A tryptophan sits in a loop of the target, with leucines for neighbours and a helix rich in glutamates close by. It offers a binder a broad nonpolar surface with charge at its edge. The target is a signal recognition particle subunit of the SRP19/SEC65 family from Methanobrevibacter sp., and the binder is a nanobody of 114 residues.

Target sequence: MITIWPQYLNKNLTLKEGRKIAKEDAVKDPTLSDVERAVKRLGLKHSVQKEVSYPGKWYEKSGRILVEWEGTKLELIREVSSEIKQMRN

Starting nanobody: QVQLQESGGGLVQAGGSLRLSCAASGSDFFILYMGWYRQAPGKQREFVAISLGSMIQYAGSVKGRFTISRDNAKNTVYLQMNSLEPEDTAVYYCNVRRFSRDYWGQGTQVTVSA

Computed backbone of the complex, before any changes:
């Protein structure tokens, strides 16, 4: 299972703040719901953890998604981000 | 960048079988979305089968006769075509989707004679 935090694909965060992909590949202020829906649309088995905070942001309970994935973590983040872009289009 | 190499087409009599293969190559090793489409002369390209994560879907016209499978270690998708009919005659195209971009092979001709 691979952990996906909404912060990983957030265009408005710096790399130090948790973004893991280039800004041009990222999306503005993705929610946990956005990530979950994207993972569902990609046909991926997953589970949702709503009551957890991103490391270093203990006062923000953004939640995270645990995803079954055979590729690299970076590839998954990019696939999820690309899917959210299509959802918002 | 994804490059696709299709193979396995040919001429077969009605009731026969063929197995198509499509190998994906490029800078990446894992592709989530792999599928098959076909185009008969004078018609639009139509969906045949898709493998997306754990999901497999078929066009109604081929369900029960065609089987899609994949080998993720080789980034290769297969289409086993059984009980072929003349109406299955078409150019068959491999399709992959990566980061919301579609990539297509050059196509392989399948001809089913009566």
């Amino acid at each position: 299972m691979i952990t996906i935090w909404p912060q990983y694909l957030n265009k408005n965060l710096t790399l130090k703040e948790g973004r893991k992909i280039a800004k041009e590949d990222a999306v503005k202020d993705p929610t946990l719901s956005d990530v979950e829906r994207a993972v569902k649309r990609l046909g991926l088995k997953h589970s949702v953890q709503k009551e957890v905070s991103y490391p270093g942001k203990w006062y923000e309970k953004s939640g995270r998604i645990l995803v079954e994935w055979e590729g690299t973590k970076l590839e998954l983040i990019r696939e999820v981000s690309s899917e959210i872009k299509q959802m918002r289009n | 960048q994804v490059q696709l190499q299709e193979s396995g087409g040919g001429l077969v009599q009605a009731g026969g079988s063929l197995r198509l293969s499509c190998a994906a190559s490029g800078s990446d090793f894992f592709i989530l979305y792999m599928g098959w489409y076909r185009q008969a002369p004078g018609k639009q390209r139509e969906f045949v089968a898709i493998s997306l994560g754990s999901m497999i879907q078929y066009a109604g016209s081929v369900k029960g006769r065609f089987t899609i499978s994949r080998d993720n270690a080789k980034n290769t998708v297969y289409l086993q075509m059984n009980s072929l009919e003349p109406e299955d005659t078409a150019v068959y195209y491999c399709n992959v989707r990566r980061f919301s971009r579609d990539y297509w092979g050059q196509g392989t001709q399948v001809t089913v004679s009566a």

All structures and binding outcomes here are computed predictions, with no experiment behind them. Numbering runs sequentially along each chain and follows no antibody scheme.

The nanobody starts with all three binding loops engaged. In CDR1, F30 and L32 lie against target W69. In CDR2, L52 rests on target L42. In CDR3, R98, F99 and S100 follow the target helix from E75 to Q86. Each mutant is made from the best design so far, called the reference, and is compared with it.

With R98Q and S100A, both in CDR3, the predicted hold of the binder on the target loosens. In the reference, R98 forms a salt bridge with target E75, and S100 hydrogen-bonds to the backbone of target S82. The mutant has no reliable bound position, and this comparison alone cannot separate the two changes.

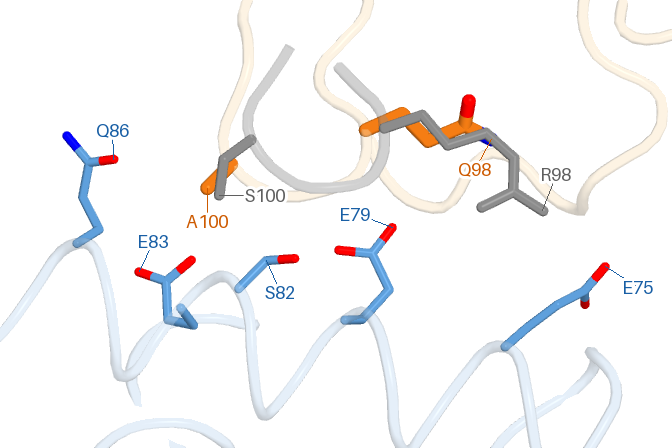
R98Q and S100A near target E75, S82 and Q86, with old side chains gray, new ones orange and target residues blue. Throughout, dashed lines are the polar contacts of just the one model drawn; some don't hold up in repeat predictions, and the text doesn't count them.

The CDR1 change L32P reduces predicted target engagement relative to the reference. Leucine fits against a nonpolar patch of target L42, L44 and W69, whereas the proline mutant cannot be placed with confidence. Proline has less reach and restricts the backbone, so it may distort the loop.

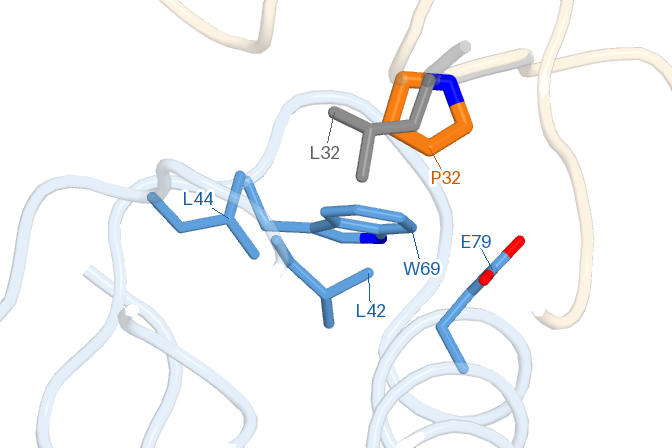
L32P beside target L42, L44 and W69.

S100A by itself is predicted to strengthen binding. Alanine gives up the hydrogen bond but sits against target S82 and Q86, and binder R97 gains a salt bridge with target E83. The hydroxyl appears dispensable, which points to R98Q as the liability in the earlier pair. This mutant becomes the reference.

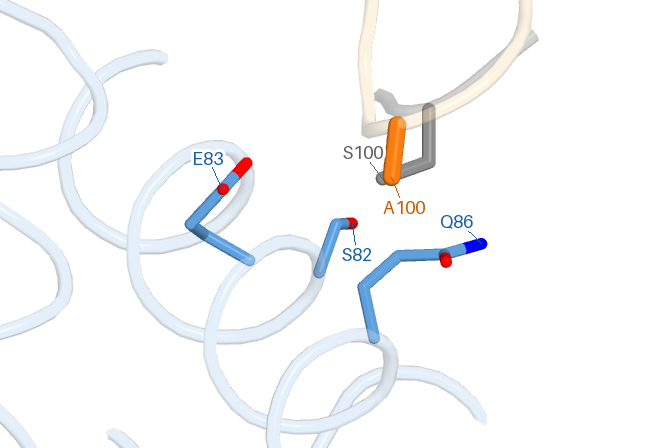
S100A beside target S82, E83 and Q86.

With F99Y, the modelled hold on the target is about the same. Either ring lies on target R78 and E79, and the backbone hydrogen bond to E79 persists. The added hydroxyl finds no evident partner, and the reference keeps F99.

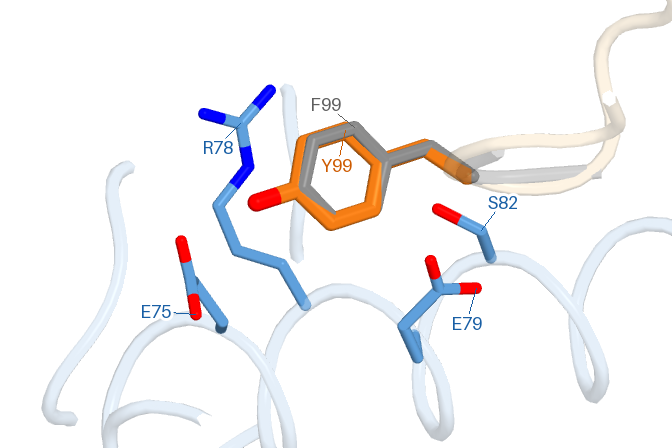
F99Y against target R78 and E79.

Computed engagement falls far below the reference for F30L in CDR1 with S54L in CDR2. F30 covers target W69, E70 and G71, while S54 only grazes target G43 and K45. No dependable complex emerges for the mutant. Losing the flat ring is a plausible cause, although the bulkier residue at 54 could contribute.

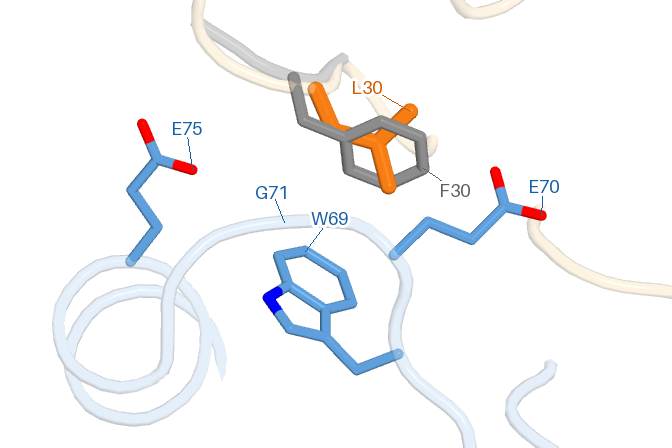
F30L beside target W69, E70 and G71.

Together, F29S, S54N and F99Y strengthen predicted binding. In CDR1, a phenylalanine that hardly reaches target E75 becomes a serine that hydrogen-bonds to it. N54 brushes target G43, K45 and E68, and Y99 keeps the contacts of F99. A hydroxyl suits a carboxylate and may explain the gain, but F29S is not tested alone. All three changes enter the reference.

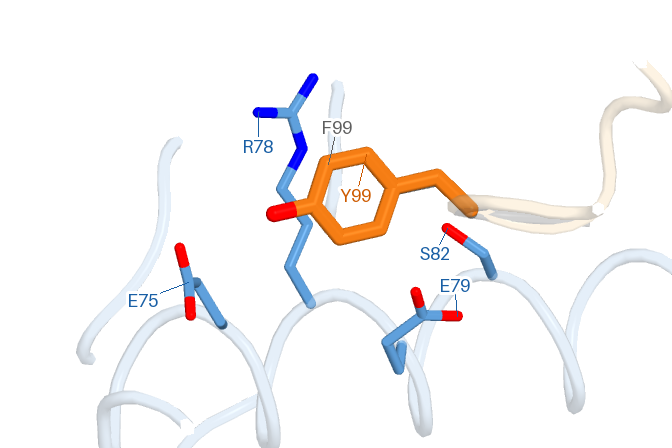
F99Y among target E75, R78, E79 and S82.

With F30L, Y99M and A100P, the expected hold loosens greatly. The rings that lie on target W69 and on target R78 and E79 both disappear, and proline replaces the alanine against target S82. The mutant's position is uncertain, so lost packing and a constrained CDR3 remain only possible explanations.

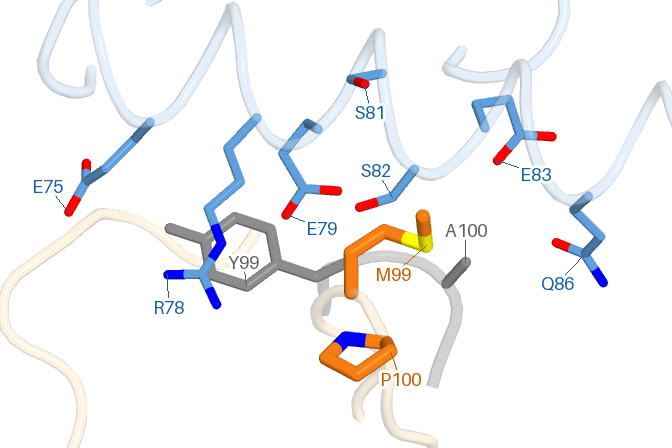
Y99M and A100P, overlaid on the earlier design's pose, near target R78, E79 and S82.

The effect of F30I, Y99W and A100D is a large drop in predicted engagement. No trustworthy arrangement replaces the reference contacts with target W69, R78, E79 and S82. Isoleucine lacks a flat face, tryptophan needs more room, and aspartate brings negative charge toward an acidic helix. Any of these could matter.

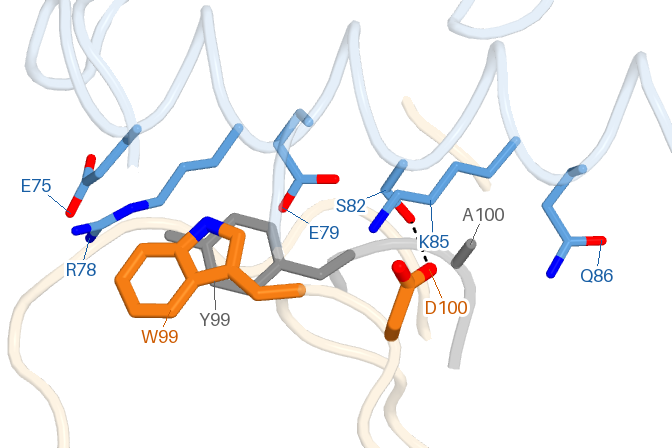
Y99W and A100D near target R78, E79, S82 and K85.

S29E and F30Y in the binder greatly weaken modelled binding. Y30 retains the packing on target W69, E70 and G71 and adds a backbone hydrogen bond to target E75. However, E29 presses a negative charge against that glutamate, where serine offers a hydrogen bond, and binder R98 loses its salt bridge there. Repulsion is the likely reading, though the tyrosine is not cleared.

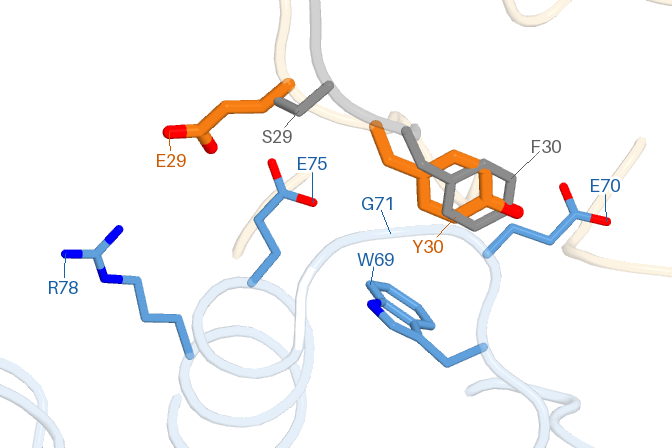
S29E and F30Y beside target W69, E70, G71 and E75.

With S29K and R98G, the computed hold is far looser. The serine hydrogen bond and the arginine salt bridge to target E75 are both removed, and the mutant finds no convincing placement. Lysine might seem a natural partner for glutamate, but it does not rescue a design in which glycine may also make CDR3 more flexible.

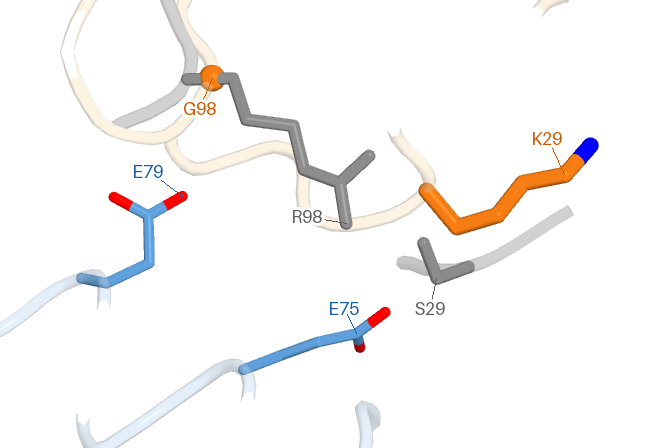
S29K and R98G, overlaid on the earlier design's pose, near target E75 and E79.

Y99E alone sharply reduces predicted engagement. Tyrosine spreads its ring over target R78 and E79, while the glutamate mutant has no well-defined complex. Although target R78 is positive, target E75 and E79 flank it, so the change probably exchanges useful packing for repulsion.

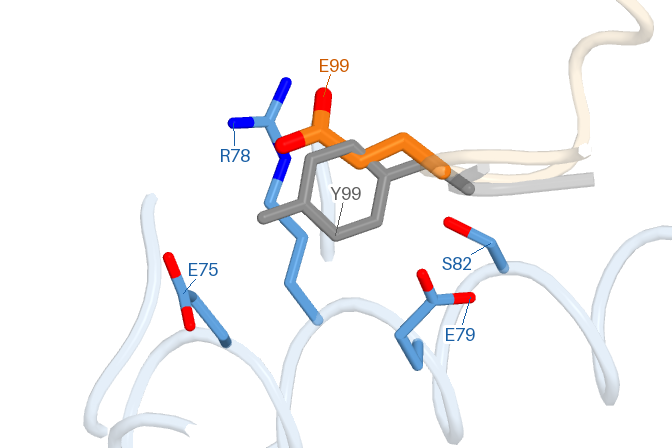
Y99E, overlaid on the earlier design's pose, among target E75, R78 and E79.

L32Y, R98P and Y99N are predicted to weaken binding severely. The nanobody adopts a different pose. Y32 keeps target L42 but leaves L44 and W69, and hydrogen-bonds to target E83. P98 has no lasting contact in place of the salt bridge, and N99 merely skims target K40 and R41. A new hydrogen bond can evidently accompany a much poorer interface.

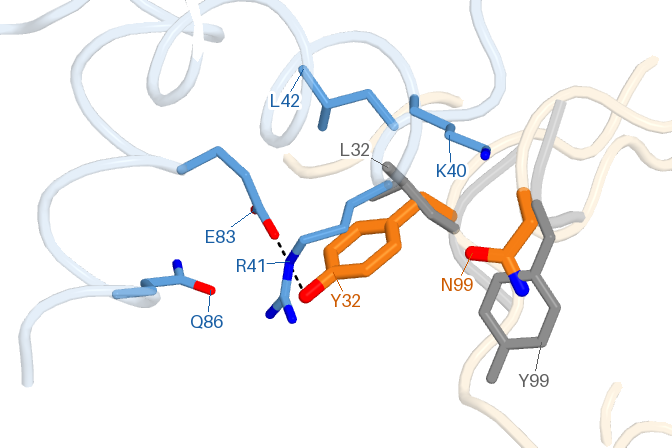
L32Y and Y99N near target K40, R41, L42 and E83, with the old binder overlaid on the new pose.

With F30W, R97H and R98K, the modelled hold slackens greatly. The reference has F30 on the target's W69 loop and the arginines paired with target E83 and E75, but the mutant cannot be positioned reliably. The changes look conservative, yet tryptophan is larger, histidine is mostly neutral and lysine has a different hydrogen-bonding geometry. Their separate costs are unknown.

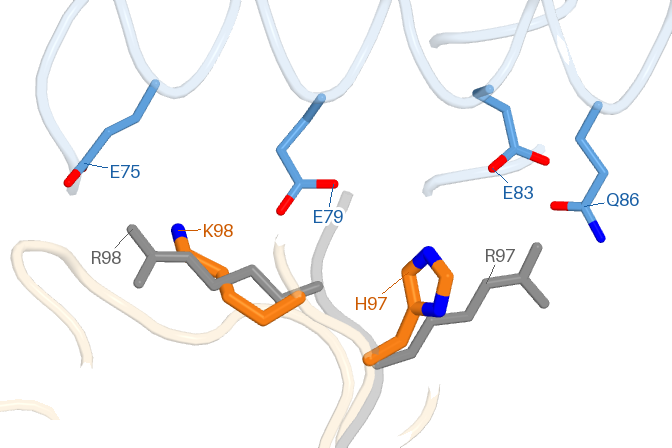
R97H and R98K, overlaid on the earlier design's pose, near target E75, E79 and E83.

Expected engagement is lower than the reference for L32F, L52F and N54W. F32 keeps target L44 and W69 but loses L42, F52 shifts from target L42 to G43, and W54 scarcely meets target E68 and E70. Binder Y33 gains a hydrogen bond to the target L42 backbone, while R98 loses its salt bridge. The added bulk seems to displace contacts more than extend them.

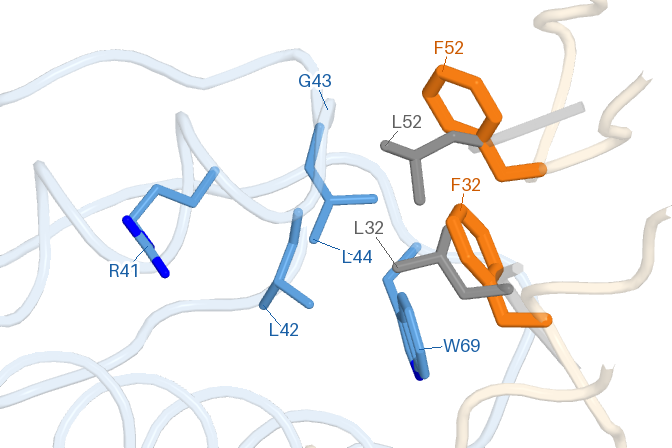
L32F and L52F beside target L42, G43, L44 and W69.

L52S in CDR2 strengthens predicted binding. Leucine only leans on target L42, whereas serine hydrogen-bonds to its backbone. Binder N54 now bonds backbone to backbone with target G43 and also reaches the backbone of target K45. The small polar residue probably lets the loops meet more closely, outweighing a new approach of binder R97 to the like-charged target R41. L52S is carried forward.

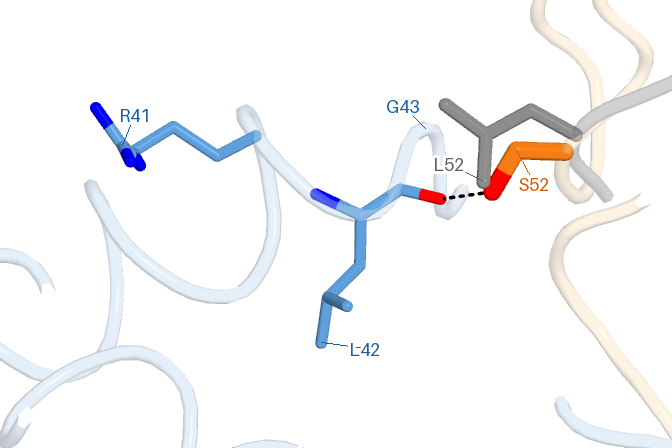
L52S beside target R41, L42 and G43.

With L32V and R98Q, the predicted hold tightens. V32 retains only W69 of the target's nonpolar patch, and Q98 trades the salt bridge with target E75 for a glancing contact with E79. Binder S29 now packs against target E75 instead of hydrogen-bonding to it, while new hydrogen bonds join the F30 backbone to target E75 and N54 to target E68. A small resettling may repay the losses. Both changes join the reference, and the contrast with the first mutant suggests that the effect of R98Q depends on its surroundings.

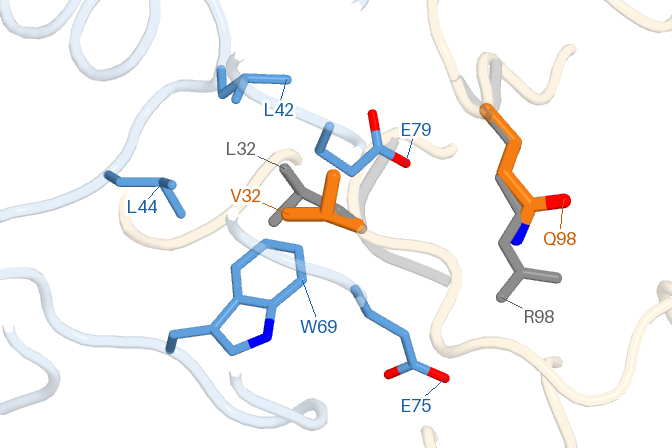
L32V and R98Q near target L42, L44, W69, E75 and E79.

The CDR2 changes S52V, N54S and M55Q reduce computed engagement. In the reference, these positions hydrogen-bond to the target backbone at L42, G43 and K45, and to target E68. In the mutant, all three make only faint contact. Valine has no hydroxyl and serine is shorter than asparagine, which may be why the network comes apart.

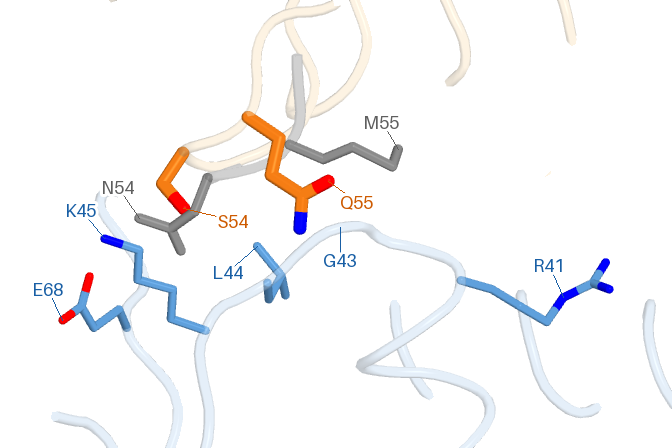
N54S and M55Q beside target G43, K45 and E68.

F30K, V32F and Y99Q greatly weaken expected binding. Flexible polar chains replace the rings on the target's W69 loop and on its R78 and E79, while a large ring replaces the valine touching W69. Both lost packing and crowding are plausible, but the mutant gives no credible complex in which to distinguish them.

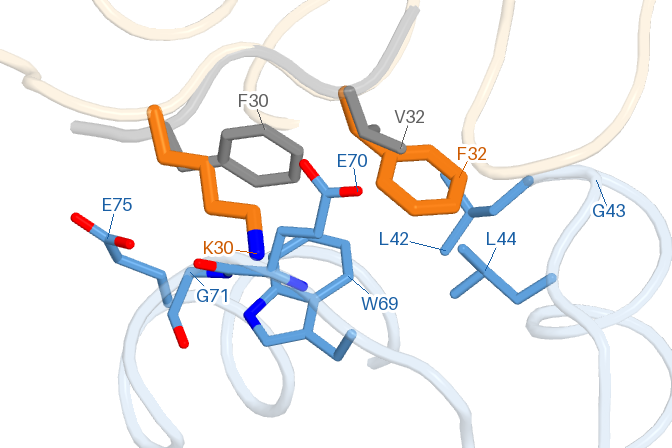
F30K and V32F, overlaid on the earlier design's pose, near target L42, L44, W69 and E70.

With F30T, the modelled hold loosens. Threonine still touches target W69 and hydrogen-bonds to target E75, but no longer covers E70 and G71. The hydrogen bonds from binder N54 to target E68 and from framework N72 to target E70 also go. This single change suggests that the ring helps seat other parts of the binder.

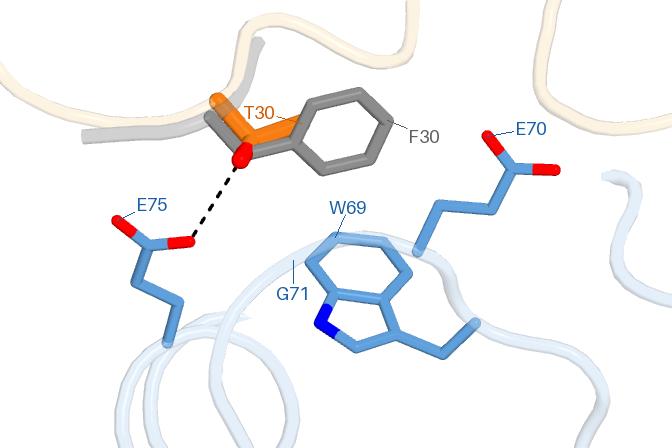
F30T beside target W69, E70, G71 and E75.

The best design overall carries F29S, L32V, L52S, S54N, R98Q, F99Y and S100A. It is predicted to bind far better than the starting nanobody, and its interface is modelled with confidence.

Final sequence: QVQLQESGGGLVQAGGSLRLSCAASGSDSFIVYMGWYRQAPGKQREFVAISSGNMIQYAGSVKGRFTISRDNAKNTVYLQMNSLEPEDTAVYYCNVRQYARDYWGQGTQVTVSA

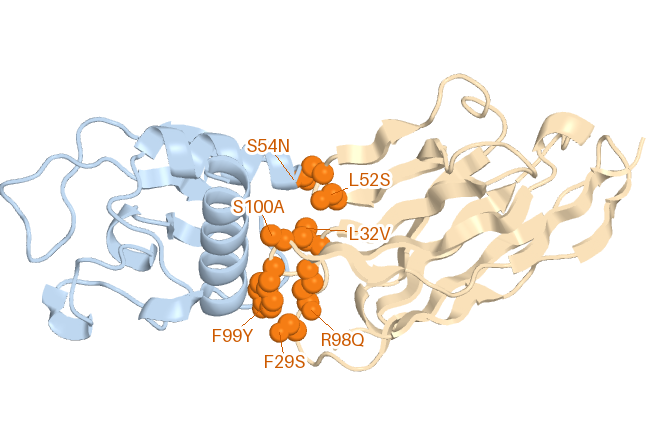
The whole final complex, with the target pale blue, the binder pale orange and side chains that differ from the start as orange spheres.

Against this target, the predictions favor aromatic packing on both the loop and the helix. Binder position 30 does best as phenylalanine across target W69, E70 and G71, although only threonine is compared with it in isolation. Position 99 takes phenylalanine or tyrosine on target R78 and E79. A modest aliphatic residue at 32, valine in the best design, adds contact with target W69, and alanine at 100 suits target S82.

Around this packing, the predictions favor compact polar residues: S29 beside target E75, and S52 and N54, supported by the M55 backbone, along the target backbone from L42 to K45. Binder N54, N72 and R97 meet target E68, E70 and E83 respectively, while the salt bridge from position 98 is dispensable in the final setting.

The predictions disfavor proline at 32, threonine at 30 and glutamate at 99. With less certainty, because the changes come in groups, they also disfavor acidic residues at 29 or 100 beside the target's glutamate-rich helix, proline or glycine at the CDR3 contact positions, and large rings at 32, 52 and 54.